# Fitting a nanobody to Immunity protein 8

How does a binder grip a surface where oily and charged groups sit side by side? This site on Immunity protein 8 from *Aggregatibacter*, built mostly of strands and loops, mixes aromatic and aliphatic side chains with lysines and carboxylates. Covering nonpolar surface is generally favorable, but polar groups that lose their water need new partners.

The target sequence: MKGKLKLIMDSNGEIDLENYSPKSDFFCMNILLGIGLNDDNKIDYFELRICSIKWIELNEEYPIILRNTLIVKKYNYKELLKTLENYICKCEGSSWEDISLKLSRYFSWEFENYLEI

The starting nanobody (VHH): EVQLVESGGGLVQPGGSLRLSCAASGFTFSSYVMSWVRQAPGKGLEWIGRIFPNGLENYNPSLKSLVTISRDNSKNTLYLQMNSLRAEDTATYYCARASNKGVPKRGDPIEDLAYWGQGTTVTVSS

Computed backbone of the complex, before any changes:
Amino acid sequence: MKGKLKLIMDSNGEIDLENYSPKSDFFCMNILLGIGLNDDNKIDYFELRICSIKWIELNEEYPIILRNTLIVKKYNYKELLKTLENYICKCEGSSWEDISLKLSRYFSWEFENYLEI
Amino acid sequence: EVQLVESGGGLVQPGGSLRLSCAASGFTFSSYVMSWVRQAPGKGLEWIGRIFPNGLENYNPSLKSLVTISRDNSKNTLYLQMNSLRAEDTATYYCARASNKGVPKRGDPIEDLAYWGQGTTVTVSS
Repeated sequence: MKGKLKLIMDSNGEIDLENYSPKSDFFCMNILLGIGLNDDNKIDYFELRICSIKWIELNEEYPIILRNTLIVKKYNYKELLKTLENYICKCEGSSWEDISLKLSRYFSWEFENYLEI
Repeated sequence: EVQLVESGGGLVQPGGSLRLSCAASGFTFSSYVMSWVRQAPGKGLEWIGRIFPNGLENYNPSLKSLVTISRDNSKNTLYLQMNSLRAEDTATYYCARASNKGVPKRGDPIEDLAYWGQGTTVTVSS
């Protein structure tokens, strides 16, 4: 079994990612990924921050350990989608639990703090 | 006027199964994300899961293996299938609609819910 990206959108629902055209190489946005199995309607949500190099340079406090962050030089929706799809489909396992553990190495699972005991 | 009416609650033995229904009216049902929420006696609200217009399903991880949400857009009806019921599943079960057609926001999934049904009571007892 392997992961399938089924949904990608701006976390606030304000930006149409496919048609988004930032004015500069200075941006950072949170996106929501709906990921499940190819033959299943069940998804889990994962979150990822997409940031330009310039935005990181000016807005983060150093030193920094980045989590759940994809760094790009320029915004390109097709390259973003291809990069995410390629990684997600390489997340293979015998169960969804195995796959979701691999996904959580790079993406923030939406319920990771909800389930802390 | 948005209306949501749950039905199918009742008394069920431990280990049993039950299917709840929610009849929707007063809005374009097929365009909205729909949720199920429950409240055990003396407890807070617990979000069960939601189903999108396109049929994608997203669940509370604690309940994901126990429940299945489905919808029939031709009948304006939302369903909750519950299996292997336990005494702790005794609760009032609510059908709810998101405030907008958009993507759920990060945070408490109950906070996105604007319209609620009256609830149907499920009692799991020997």

All structures here are computed, and every binding outcome comes from scoring a predicted interface, not from measurement. Each candidate is made from the best design so far, the incumbent, and compared with it. Residues are numbered sequentially along each chain, not by an antibody scheme.

## 1. What does Y59V do in CDR2?

Computed binding stays about the same, so the starting design remains the incumbent. The tyrosine rests against target K42, which valine only grazes. Contacts gained elsewhere, including a salt bridge from binder E57 to that lysine, may compensate.

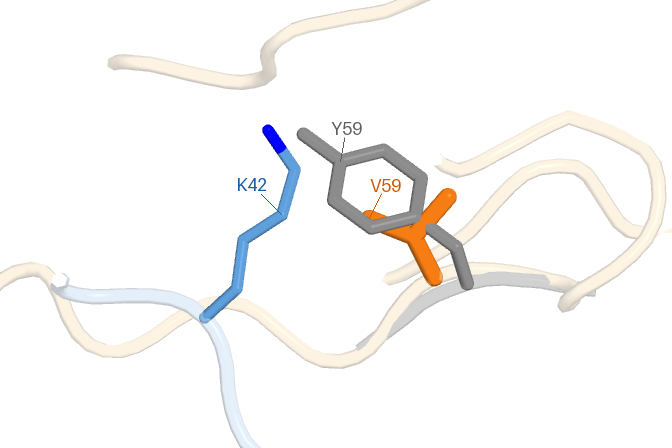
Y59V beside target K42, with the old side chain gray, the new one orange and target residues blue. The close-ups each come from a single predicted structure, whose polar contacts are dashed; the text goes by what most predictions agree on, which may be fewer bonds.

## 2. How does E57A fare in the same loop?

It is predicted to weaken binding. Binder E57 forms backbone-to-backbone hydrogen bonds with target N41 and I43 and lies against target N41 and K42. Alanine could in principle keep the backbone bonds, so the side chain may contribute, but this candidate's placement is too uncertain to tell.

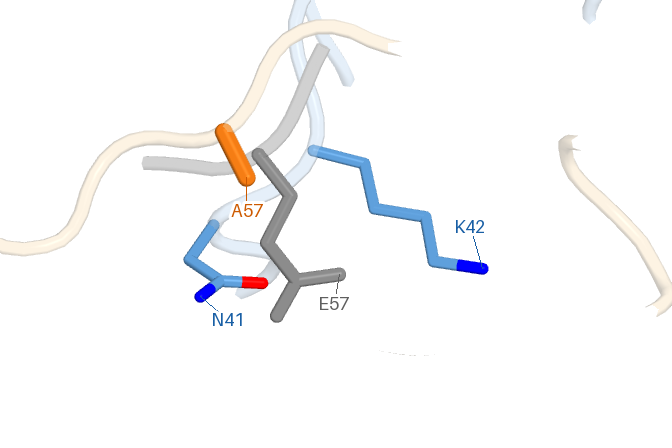
E57A with target N41 and K42.

## 3. Does R50F change anything?

Predicted affinity is essentially unchanged, and the mutation is set aside. This CDR2 arginine only brushes target Y45 and E110, and phenylalanine finds no consistent partner. Extra hydrophobic surface probably offers little unless it meets the target.

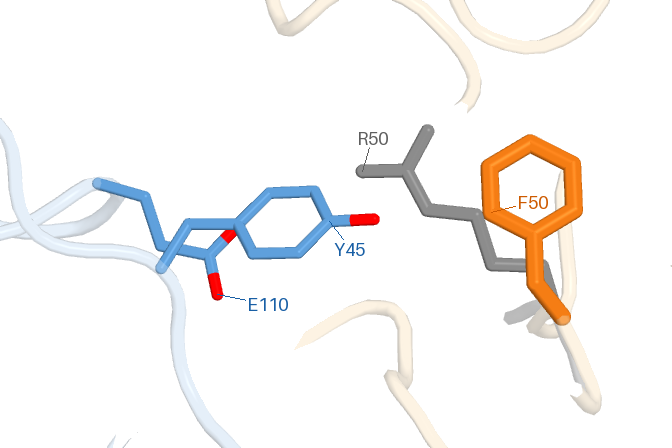
R50F with target Y45 and E110.

## 4. What about Y59I?

It scores level with the incumbent, so tyrosine stays. Isoleucine preserves the contact with target K42. Lysine has a long hydrocarbon stem, which an aliphatic side chain can plausibly cover as well as a ring does.

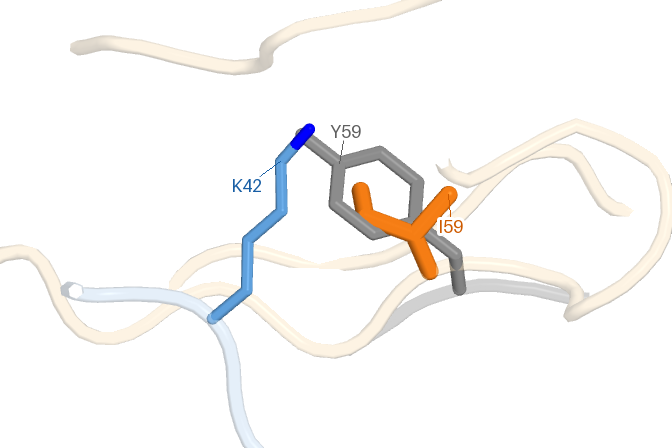
Y59I beside target K42.

## 5. Where does Y59K land?

Far below the incumbent. The tyrosine's contact with target K42 gives way to a complex that cannot be modelled reliably. Repulsion between neighboring lysines is a reasonable guess at the cause.

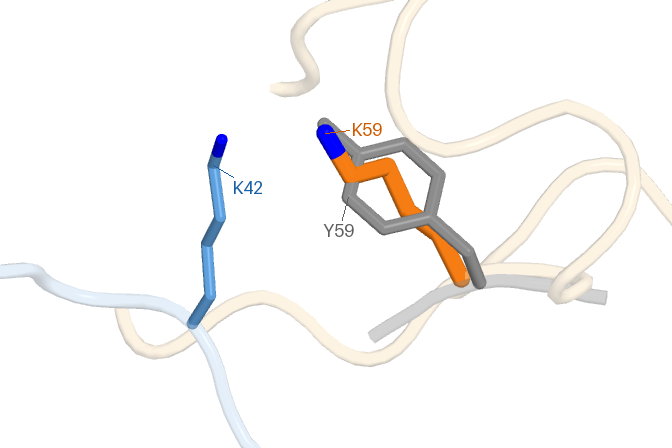
Y59K beside target K42.

## 6. What does R106F do in CDR3?

It is predicted to strengthen binding, and this candidate becomes the incumbent. Arginine forms a salt bridge with target E47, whereas phenylalanine spreads across target L32, Y45, F46, E47, S108 and E110. Burying that patch probably repays more than the ion pair, for which water competes. Elsewhere, target E110 gains a hydrogen bond from the backbone of binder G107 and loses one from binder N58.

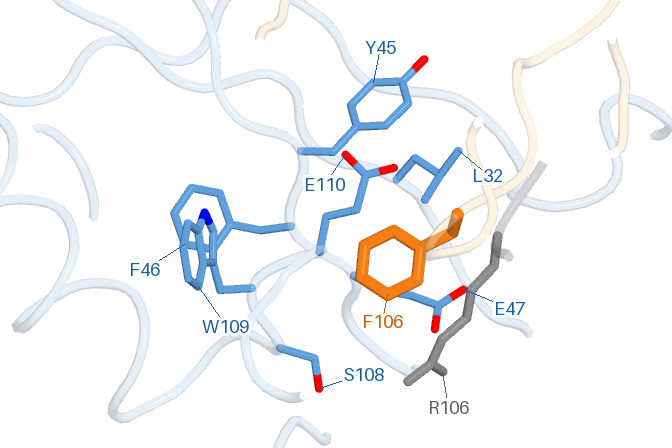
R106F among target L32, Y45, F46, E47, S108, W109 and E110.

## 7. How does CDR3 respond to P109G?

Computed binding goes down. Binder P109 leans on target F111, while glycine makes no lasting contact. Target E110 also loses its salt bridge with binder R50 and its hydrogen bond with binder G107. Proline may supply both nonpolar surface and useful stiffness.

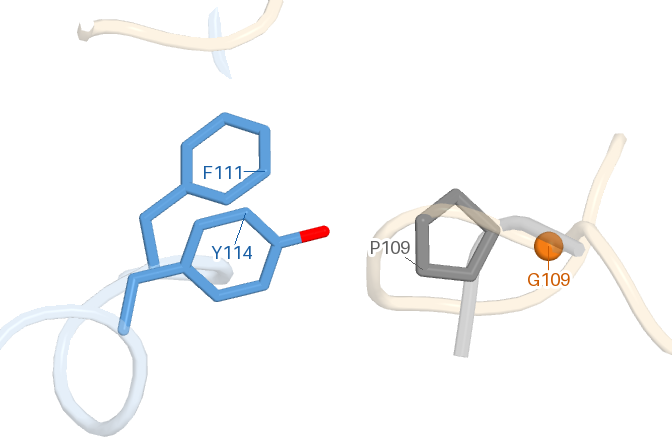
P109G with target F111 and Y114.

## 8. What happens with P104A/P109Y?

Predicted affinity increases, and both CDR3 mutations join R106F in the incumbent. Alanine keeps the proline's contact with target Y45 and adds a backbone hydrogen bond to it. Binder Y109 still covers target F111 and also hydrogen-bonds to target E110, including its backbone. Binder N58 regains its own bond to that glutamate.

A ring tipped with a hydroxyl seems well suited to adjacent aromatic and acidic residues. Still, the mutations arrive together, so neither can take the credit alone.

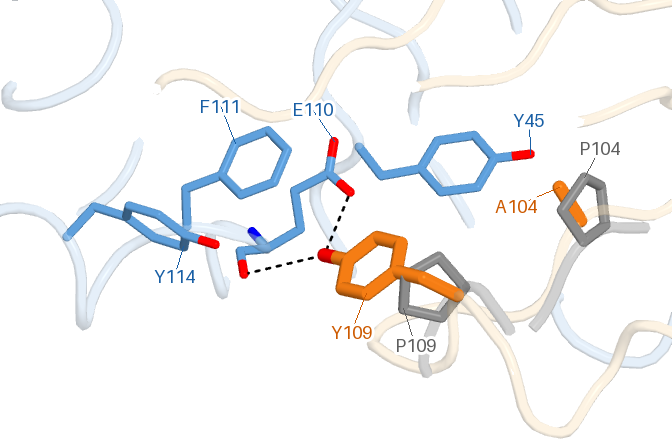
P104A/P109Y with target Y45, E110, F111 and Y114.

## 9. How does Y59A compare?

Computed binding falls sharply. Alanine gives up the tyrosine's packing against target K42, and new backbone hydrogen bonds from binder K64 and V67 to that lysine do not rescue it. Since valine and isoleucine are tolerated in the starting design, the position seems to need some nonpolar bulk.

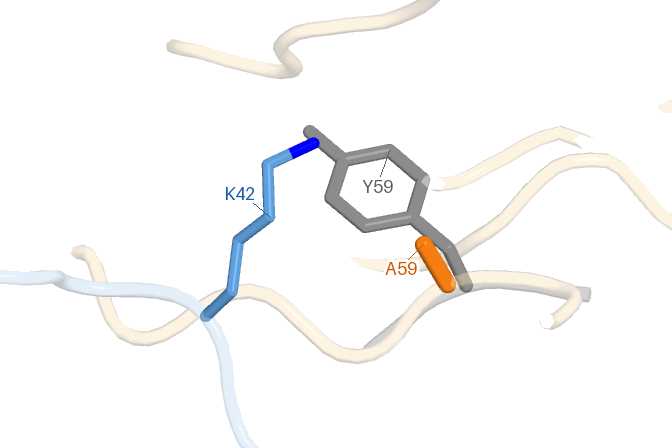
Y59A beside target K42.

## 10. What is the effect of F106L?

The candidate scores about even with the incumbent, which keeps its phenylalanine. Leucine still reaches target L32, Y45, E47 and E110, but not target F46, S108 or W109. Covering the core of the patch may matter more than having an aromatic ring.

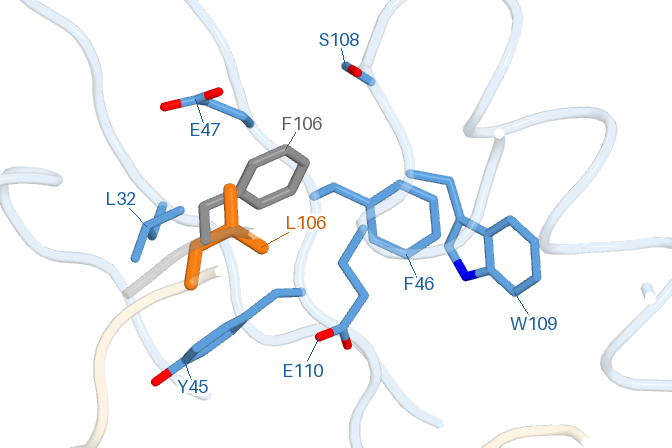
F106L among target L32, Y45, F46, E47, S108, W109 and E110.

## 11. How does CDR2 take N58F?

It is predicted to weaken binding greatly. Asparagine hydrogen-bonds to the backbone of target I43 and to target E110. Phenylalanine touches target I43, D44, Y45 and F111, but its ring can make neither bond, and binder R50 loses its salt bridge too. Broader contact apparently cannot pay for stranded polar groups.

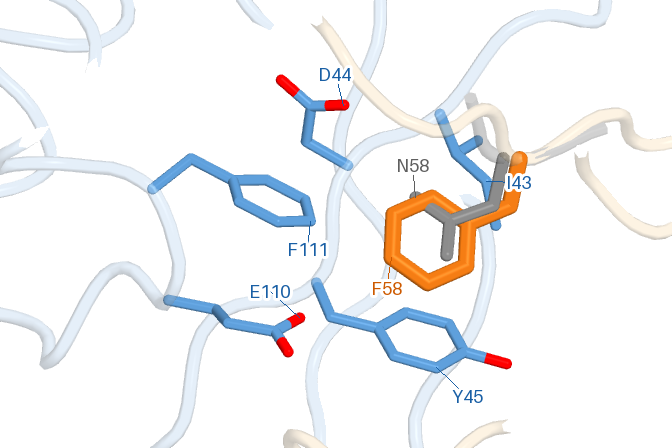
N58F with target I43, D44, Y45, E110 and F111.

## 12. Where does F52L rank?

It scores above the incumbent and takes its place. The CDR2 phenylalanine sits against target I43 and Y45, while leucine only skims target L7 and Y45, so local contacts do not explain the gain. A smaller residue may let others settle: binder E57, N58 and V103 pick up contacts with target N41, Y45 and M9, respectively, although binder A104 loses its hydrogen bond.

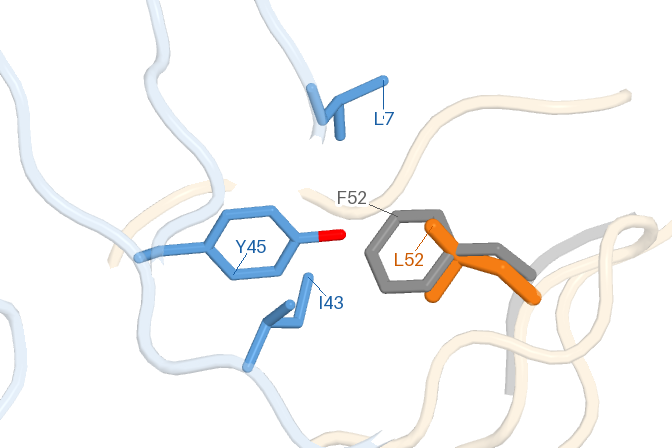
F52L with target L7, I43 and Y45.

## 13. What comes of L56Q?

Predicted affinity drops steeply. This CDR2 leucine nestles against target K6, N41 and I43, and the glutamine variant yields no trustworthy placement. A polar amide is probably a poor match for the target's isoleucine and lysine stem.

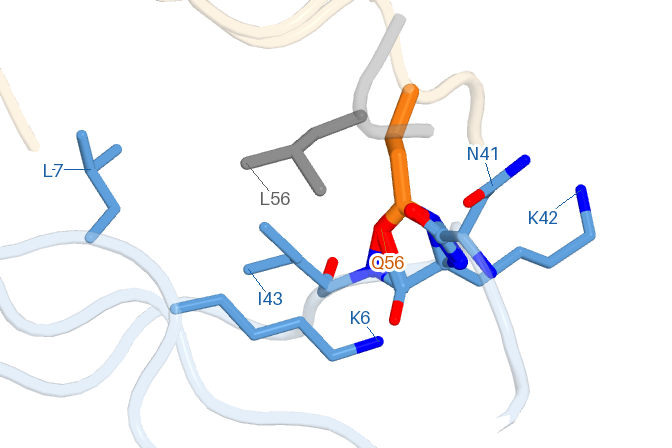
L56Q with target K6, L7, N41, K42 and I43.

## 14. And N58H?

It scores far below the incumbent. Histidine keeps a hydrogen bond to target E110 and contact with target Y45, but loses the bond to the target I43 backbone. Binder Y109 also slips off target F111. Both replacements for binder N58 sacrifice that backbone bond, suggesting that the small amide's geometry matters.

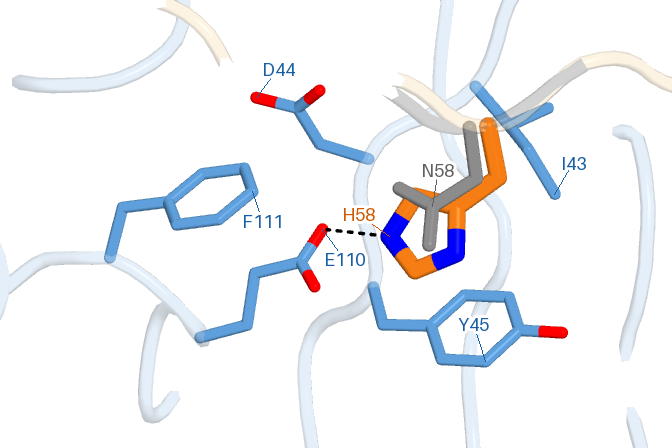
N58H with target I43, D44, Y45, E110 and F111.

## 15. What does F106I do?

Computed binding holds roughly steady, and phenylalanine stays. Isoleucine has a smaller footprint but retains target L32, Y45 and E110. Leucine reaches these too, which supports the idea that they form the core of the patch.

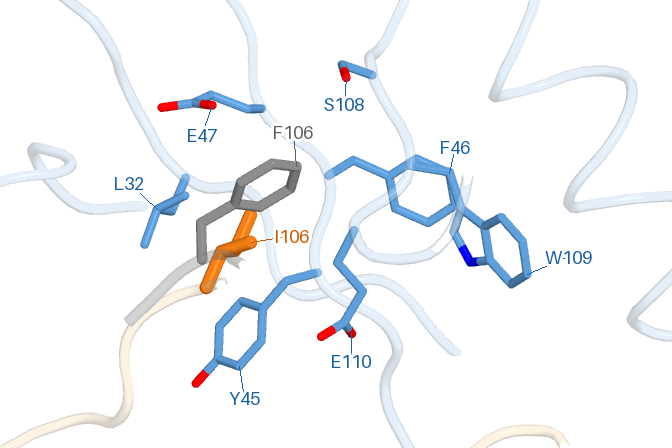
F106I among target L32, Y45, F46, E47, S108, W109 and E110.

## 16. How does F106G fare?

Predicted affinity decreases by a wide margin, and no dependable arrangement of the complex emerges. Glycine has no side chain to cover the patch around target L32 and Y45, and it may loosen CDR3 as well.

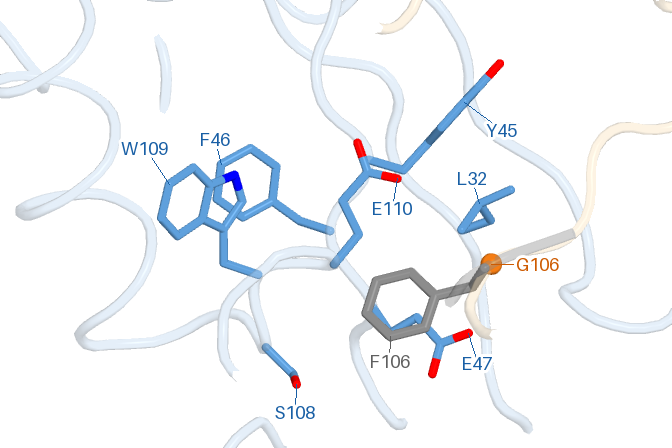
F106G among target L32, Y45, F46, E47, S108, W109 and E110.

## 17. What happens with L52F/Y59D?

The pair is predicted to weaken binding. Aspartate swaps the tyrosine's packing for a salt bridge with target K42. Phenylalanine again meets target I43 and Y45, while binder R50 and N58 lose contact with the latter. Phenylalanine at binder position 52 already ranks below leucine, so the aspartate's own effect is unclear.

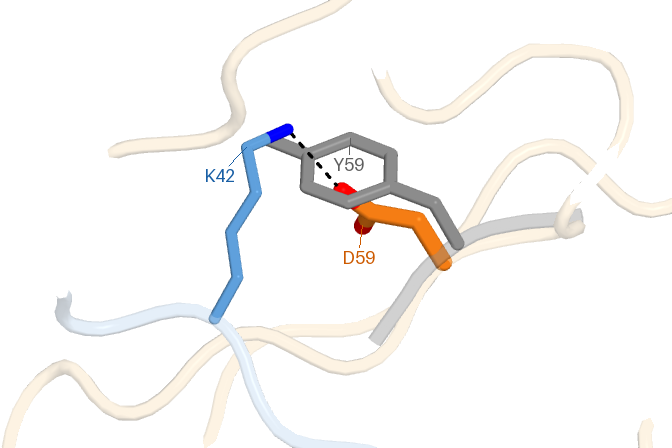
Y59D beside target K42.

## 18. Does L52I make a difference?

Predicted affinity hardly moves, and leucine is kept. Both isomers make only glancing contact with target L7 and Y45, consistent with a position where modest size matters more than branching.

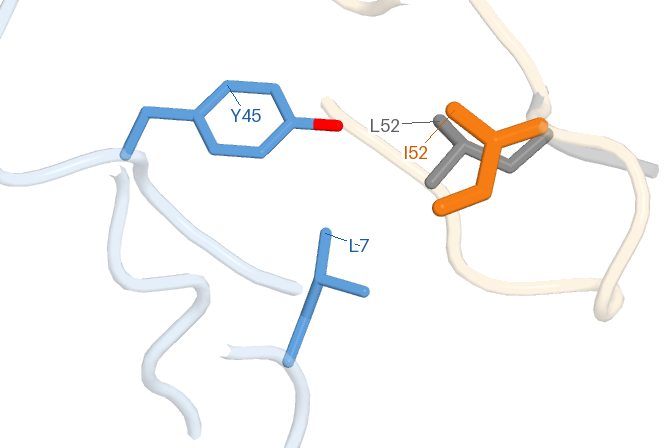
L52I with target L7 and Y45.

## What this target wants from a binder

The best design overall is candidate 12, which carries F52L/P104A/R106F/P109Y. Its computed binding is far above that of the start, and its interface is predicted with confidence.

Its sequence: EVQLVESGGGLVQPGGSLRLSCAASGFTFSSYVMSWVRQAPGKGLEWIGRILPNGLENYNPSLKSLVTISRDNSKNTLYLQMNSLRAEDTATYYCARASNKGVAKFGDYIEDLAYWGQGTTVTVSS

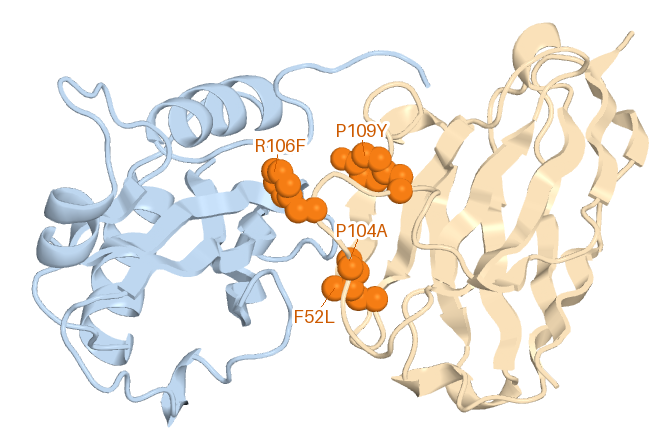
The whole final complex, with the target pale blue, the binder pale orange and side chains that differ from the start as orange spheres.

In CDR2, the predictions favor precise hydrogen bonds flanked by nonpolar bulk. Binder E57 pairs its backbone with target N41 and I43, and binder N58 links the target I43 backbone to target E110. On either side, binder L56 covers target K6 and I43, while position 59 faces target K42 with tyrosine or, at least in the starting design, isoleucine or valine. At binder position 52, leucine or isoleucine is preferred to phenylalanine.

In CDR3, they favor a substantial hydrophobic residue at 106 over target L32 and Y45, with phenylalanine, leucine and isoleucine about equal. Binder A104 and Y109 are favored as a pair, meeting target Y45, E110 and F111. The framework adds contacts with target K42, F111 and Y114 that no mutation here tests directly.

The predictions disfavor glycine at binder 106 or 109, glutamine at 56, alanine at 57, phenylalanine or histidine at 58, and alanine or lysine at 59. They reward nonpolar side chains where these cover nonpolar surface and leave CDR2's hydrogen bonds to the target backbone intact.